The starting design is a nanobody set against a mostly helical surface of a DUF1330 domain-containing protein from Alphaproteobacteria.

Target: MHSAYLIVEIEVKDSQAYKAYTAATPAVVAKYGGEFIVRGGRVDTREGAAPAGRVVVIRFPSYEKARAFYDCEDYAALLALRLSITDSRAFIVEGAD

Starting nanobody: QVQLQESGGGLVQPGGSLRLSCAASGRTSSFLATSWFRQAPGKEREFVAVASRYEQQKFYADSVQGRFTVSRDDAKNTVYLQMNSLKPEDTAVYYCAIFLRDPGGRYEQYWGQGTQVTVSS

Folding the sequences together gives this model.
Amino acid sequence: MHSAYLIVEIEVKDSQAYKAYTAATPAVVAKYGGEFIVRGGRVDTREGAAPAGRVVVIRFPSYEKARAFYDCEDYAALLALRLSITDSRAFIVEGAD
Amino acid sequence: QVQLQESGGGLVQPGGSLRLSCAASGRTSSFLATSWFRQAPGKEREFVAVASRYEQQKFYADSVQGRFTVSRDDAKNTVYLQMNSLKPEDTAVYYCAIFLRDPGGRYEQYWGQGTQVTVSS
């Protein structure tokens, strides 16, 4: 069973509301075995367009767990909040392990 | 299609209360979250509140925390925003939104037309 990664690029438009998102999300991530391995760290763009804003990478124990996290009711309100106060894109990719 | 209709706005004195309603129709049986936003004249739209479908999680903007409450009546397919201890700075057009996932797996948000709330002596 391979790990999987949720990768999000986030340009924050309402930084005060975004704090509520970042404060609450770790508990939901943990319920699905997720672990933040990149959370807004420095980005050094070598080719192509830079990511818009901050980059978040969350490792999950499986592709199915990452998808279940994204689609779960515990995340739904937080996802709605993020999409409403950011310009962001997200995708889930299976690892090589 | 989803249609949303807000109601309950109006003129109220400082310290007063209002309850906004958001009636949803159409393909709403599978919505995931509901939210409220507001926009005052000359300002950008700002977040007010969001709640998950079964209200297990609710989040509020700092400016309304402790004064506003989101609730839901499943039988009426209606979401409410109870606004207490209103202040002049709460004056805005209030919008509700419903968050859902379509059959193709995409996430969508539908917005109402807005209802005016004015807090003034």

All structures and outcomes here are predictions, with no binding measurements behind them. Residues are numbered sequentially along each chain, not by an antibody scheme.

The nanobody's framework rests F37 on target S84 and I85 and F47 on target A17 and L81, while its D62 hydrogen-bonds to target Q16. In CDR2, V50 meets target A77, and F59 covers target A24, A77 and L78. In CDR3, F99 lies against target L79, A80 and L83, and Y107 against target Y70 and L79. Binder R101 forms a salt bridge with target D71 but sits near the like charge of target R67.

Every edit is to the nanobody, and each mutant is built on and compared with the working design, the best so far.

## Mutant 1

Q56T+Y107V+Q109R is computed to be favorable and becomes the working design. T56 gains a hydrogen bond to target E73, and R109 gains one to the backbone of target L83, where both glutamines made only glancing contact. V107 gives up the tyrosine's bond to target D71 but keeps target Y70 and trades L79 for L83. The new polar contacts may outweigh that loss, though no edit is tested alone.

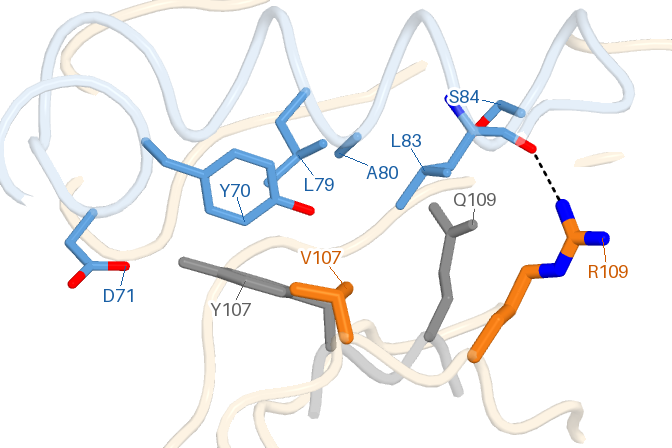
Y107V and Q109R, with old side chains gray and new ones orange, beside target Y70, D71 and L83 in blue. Dashes in these pictures mark polar contacts in a single prediction; only those that persist from model to model count as bonds in the text.

## Mutant 2

A33V+S35N+Y54Q+T56V is computed to be unfavorable. In CDR1, V33 settles against target A76, A77 and A80, and N35 bonds to target S84. However, Q54 only grazes target E73, V56 lacks the hydroxyl that bonded to it, and binder S52 lets go as well. Releasing this glutamate plausibly costs more than CDR1 gains.

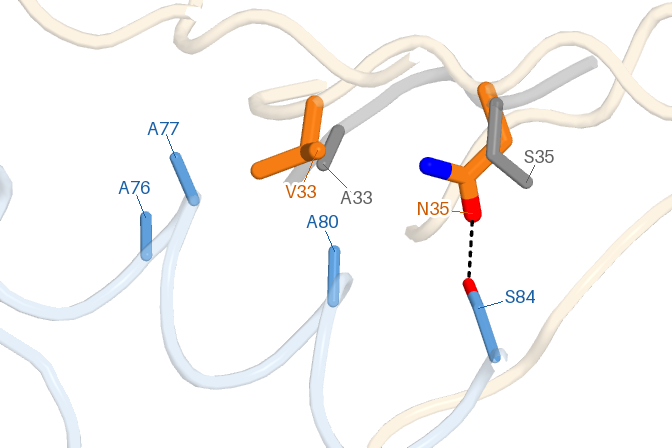
A33V and S35N near target A76, A77, A80 and S84.

## Mutant 3

The computed effect of L32Q+S52N+F59V is unfavorable. N52 adds a bond to the backbone of target E73, but polar Q32 loosens the leucine's contact with target A76. V59 scarcely reaches the patch of target A77, L78 and L81 that the phenylalanine covered. Lost nonpolar burial is a likely cause.

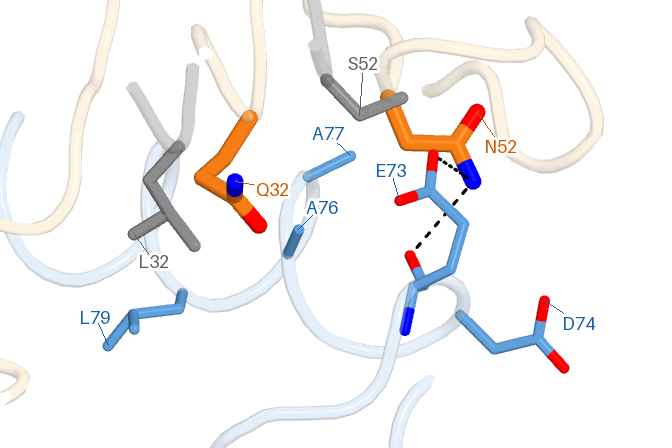
S52N and L32Q near target E73, A76 and A77.

## Mutant 4

Together, S52G+Y54A+T56L+R109P is computed to be unfavorable. The CDR2 edits remove the hydroxyls and the ring that held target E73, and proline cannot donate the arginine's hydrogen bond to the target L83 backbone. Binder R53 picks up a salt bridge with target E73, apparently too little compensation.

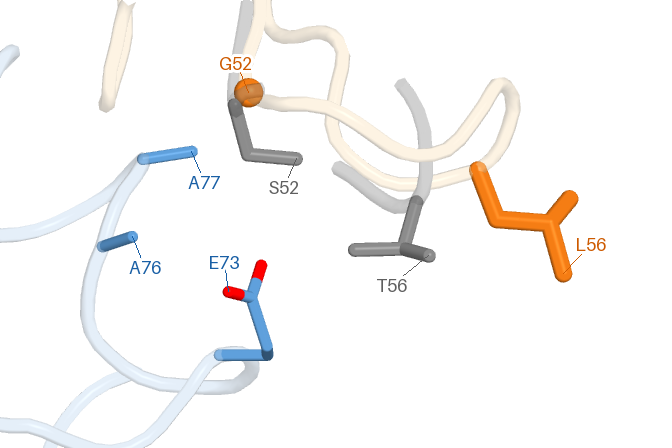
S52G and T56L beside target E73, A76 and A77.

## Mutant 5

S52R+T56S+F99W+R101W is computed to be strongly unfavorable. No reliable bound arrangement emerges, so there are no new contacts to interpret. Bulky replacements may crowd the sites where S52 met target E73 and F99 met target A80 and L83, and W101 cannot form a salt bridge with target D71.

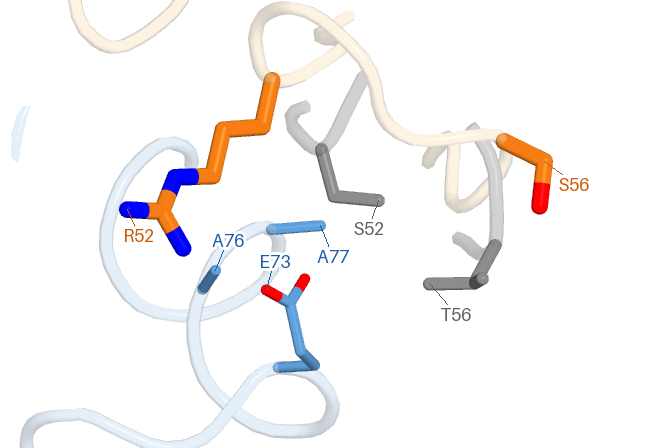
S52R and T56S with target E73, A76 and A77.

## Mutant 6

For F59W+R101P, the computed outcome is unfavorable. W59 covers the same target residues as the phenylalanine: A77, L78 and L81. P101 loses both the salt bridge to target D71 and a bond to the target Y70 backbone. That loss seems the likelier cause, although CDR2 also sheds hydrogen bonds.

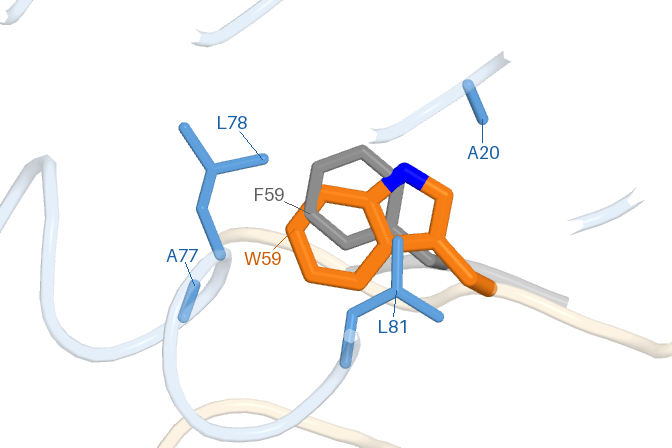
F59W among target A20, A77, L78 and L81.

## Mutant 7

T56H+Q57F is computed to be about neutral and is not kept. H56 loses the threonine's bond to target E73, while F57 exchanges a bond to the target D74 backbone for contact with target A77 and L81. Added nonpolar contact may roughly balance the lost hydrogen bonds.

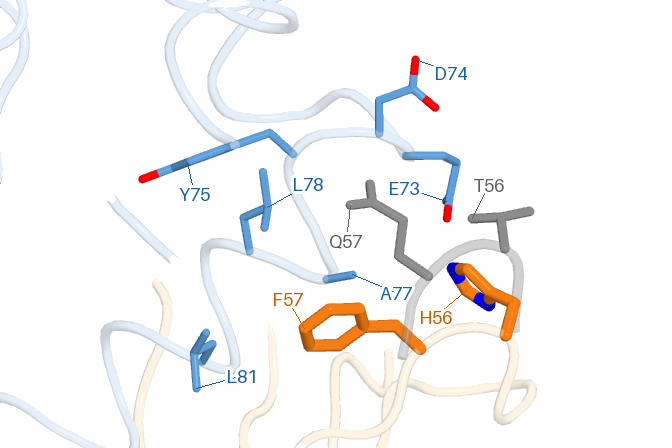
Q57F and T56H near target E73, D74, A77 and L81.

## Mutant 8

Y54A+T56D+R101I is computed to be unfavorable. A54 and D56 largely abandon target E73, and I101 cannot pair with target D71. Removing a positive charge and adding a negative one probably suits this acidic stretch poorly.

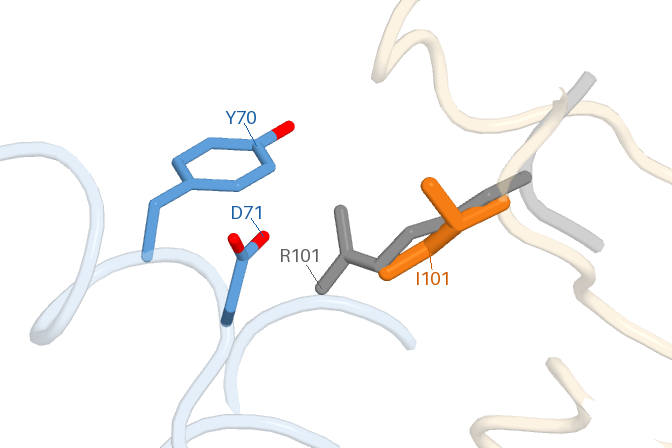
R101I beside target Y70 and D71.

## Mutant 9

The combination Y54W+F99W+R101G is computed to be unfavorable. Both tryptophans preserve the earlier packing, W54 on target E73 and W99 on target A80 and L83. Glycine removes the salt bridge to target D71, and new backbone bonds from binder W54 and G104 do not seem to replace it.

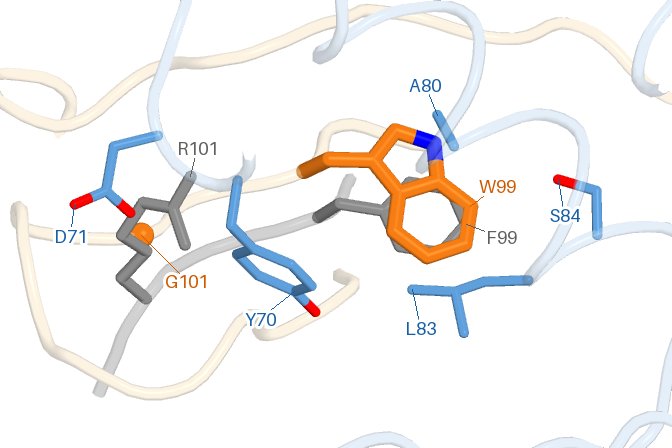
F99W and R101G near target Y70, D71, A80 and L83.

## Mutant 10

S52N+F99Y is computed to be favorable, and both edits enter the working design. Y99 keeps the ring against target A80 and L83 and adds a hydrogen bond to target S84. N52, like the serine, bonds to target E73 and touches target A77. The tyrosine hydroxyl is a plausible source of the gain, which comes despite lost bonds from binder T56 and Q57, but the two edits cannot be separated.

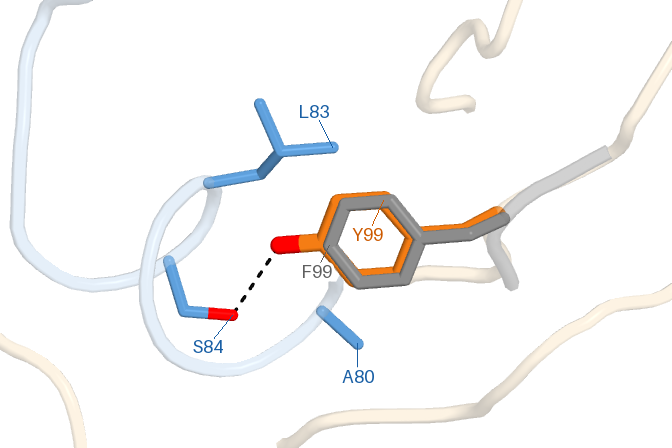
F99Y beside target A80, L83 and S84.

## Mutant 11

With Q57K+Y99I, the computed result is strongly unfavorable. K57 stays on target A77 and adds a bond to the target D74 backbone. I99 still touches target A80 and L83 but has no hydroxyl for target S84. Losing the ring and its bond may matter, though the contacts do not fully explain so large a drop.

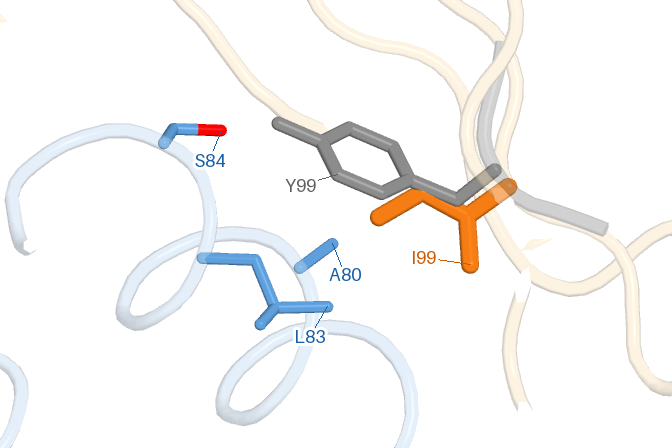
Y99I beside target A80, L83 and S84.

## Mutant 12

L32P+A33G+Y99R+R109P is computed to be strongly unfavorable. P32 leaves target A76 and L79, R99 keeps target L83 but loses A80 and S84, and P109 forfeits the bond to the target L83 backbone. Contact thins all along the helix, and the prolines and glycine may also disturb the loops.

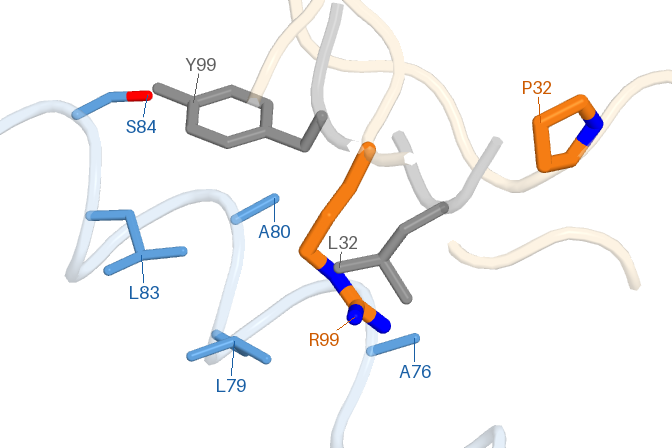
Y99R and L32P near target A76, L79, A80, L83 and S84.

## Mutant 13

The computed effect of S35Y+N52S+F59R+R101F is unfavorable, and the nanobody docks differently. R59 leaves the phenylalanine's nonpolar patch to pair with target D71, the former partner of R101, while F101 lands on target S84. Moving the positive charge may help reorient the binder, so these contacts say little about each edit in the original pose.

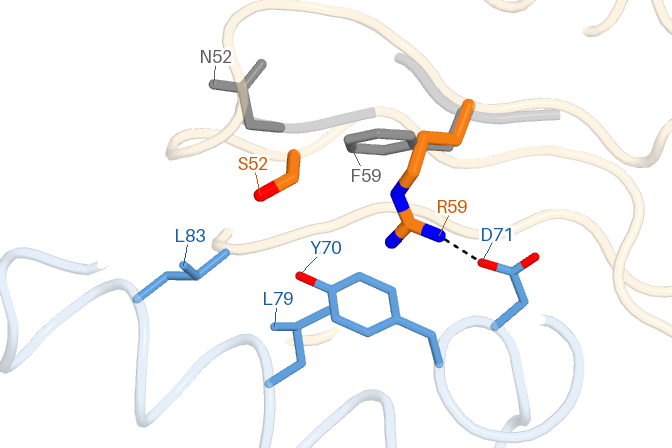
F59R and N52S near target Y70, D71 and L83, with the old binder laid onto the new pose.

## Mutant 14

V107F+R109V is computed to be strongly unfavorable. The larger F107 leaves target Y70 for A76 and L79 while keeping L83, and V109 loses the bond to the target L83 backbone. Either could be responsible, although the loss at 109 echoes mutants 4 and 12.

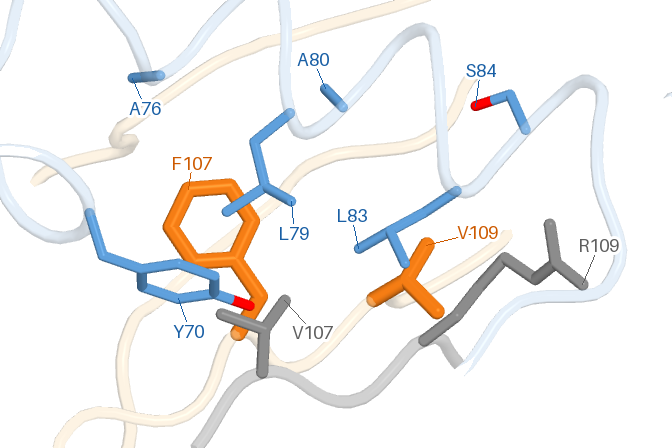
V107F and R109V near target Y70, A76, L79 and L83.

## Mutant 15

The set S30G+L32F+E55V+Q57M is computed to be favorable and is carried forward. F32 covers target A76 and L79 as the leucine did, and M57 extends the glutamine's contact with target A77 to L78. Positions 30 and 55 make no lasting contact before or after. Binder R53 gains a salt bridge with target E73, perhaps helped by removal of the nearby negative charge at 55, and binder R101 regains its bond to the target Y70 backbone. Each edit's share is unknown.

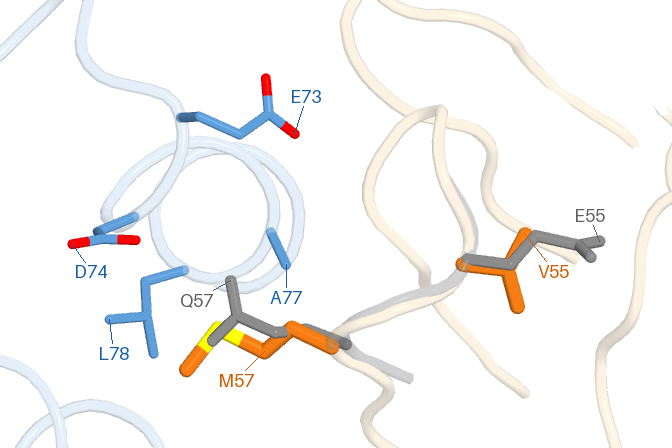
Q57M and E55V with target E73, D74, A77 and L78.

## Mutant 16

A33W+R101L+G105V is computed to be strongly unfavorable. W33 reaches target A76, A77 and A80, which the alanine at most brushed, but binder F32 loses its packing, suggesting competition for space. L101 trades the salt bridge with target D71 for contact with target L79. Position 105 remains off the interface.

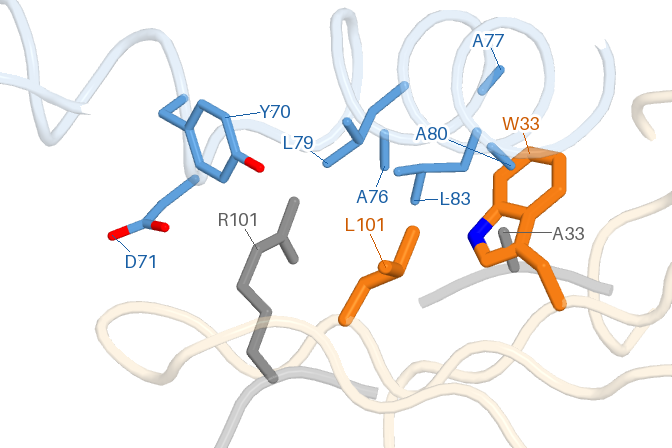
R101L and A33W near target D71, A76, A77, L79 and A80.

## The final design

Mutant 15 is the best overall and is computed to be far more favorable than the start. It carries S30G+L32F+S52N+E55V+Q56T+Q57M+F99Y+Y107V+Q109R, and its interface is predicted with confidence.

Final nanobody: QVQLQESGGGLVQPGGSLRLSCAASGRTSGFFATSWFRQAPGKEREFVAVANRYVTMKFYADSVQGRFTVSRDDAKNTVYLQMNSLKPEDTAVYYCAIYLRDPGGRVERYWGQGTQVTVSS

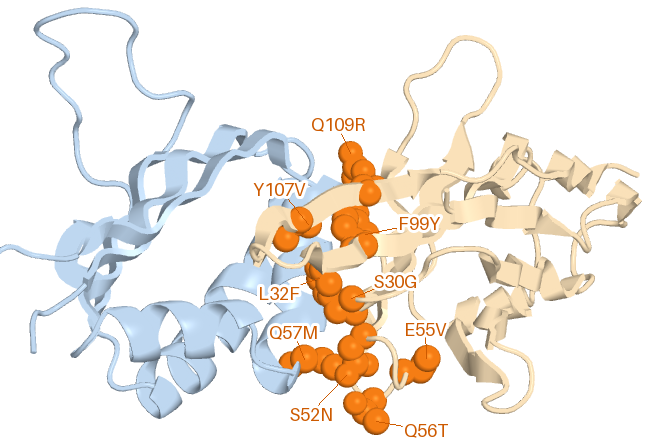
The final complex, with the target pale blue, the binder pale orange and side chains that differ from the start as orange spheres.

## What this target wants

The predictions favor nonpolar cover for the target's helical alanines and leucines from A76 to L83. Binder F32, V50, M57, F59 and V107 supply it, with framework F37 and F47 extending the surface to target S84 and I85. At binder 99 they favor tyrosine, which both packs against the helix and bonds to target S84.

Around this core they favor specific polar partners: arginine at 101 for target D71, arginine at 109 for the target L83 backbone, and a small hydrogen-bond donor at 52, arginine at 53 and an aromatic ring at 54 for target E73.

They argue against replacing R101 or R109, since every mutant that does so is computed to be unfavorable. Also best avoided are stripping the contacts around target E73, losing the rings at 59 and 99, putting glutamine or proline at 32, and enlarging 33. Because the edits always come in groups, these are patterns across mutants and not isolated effects.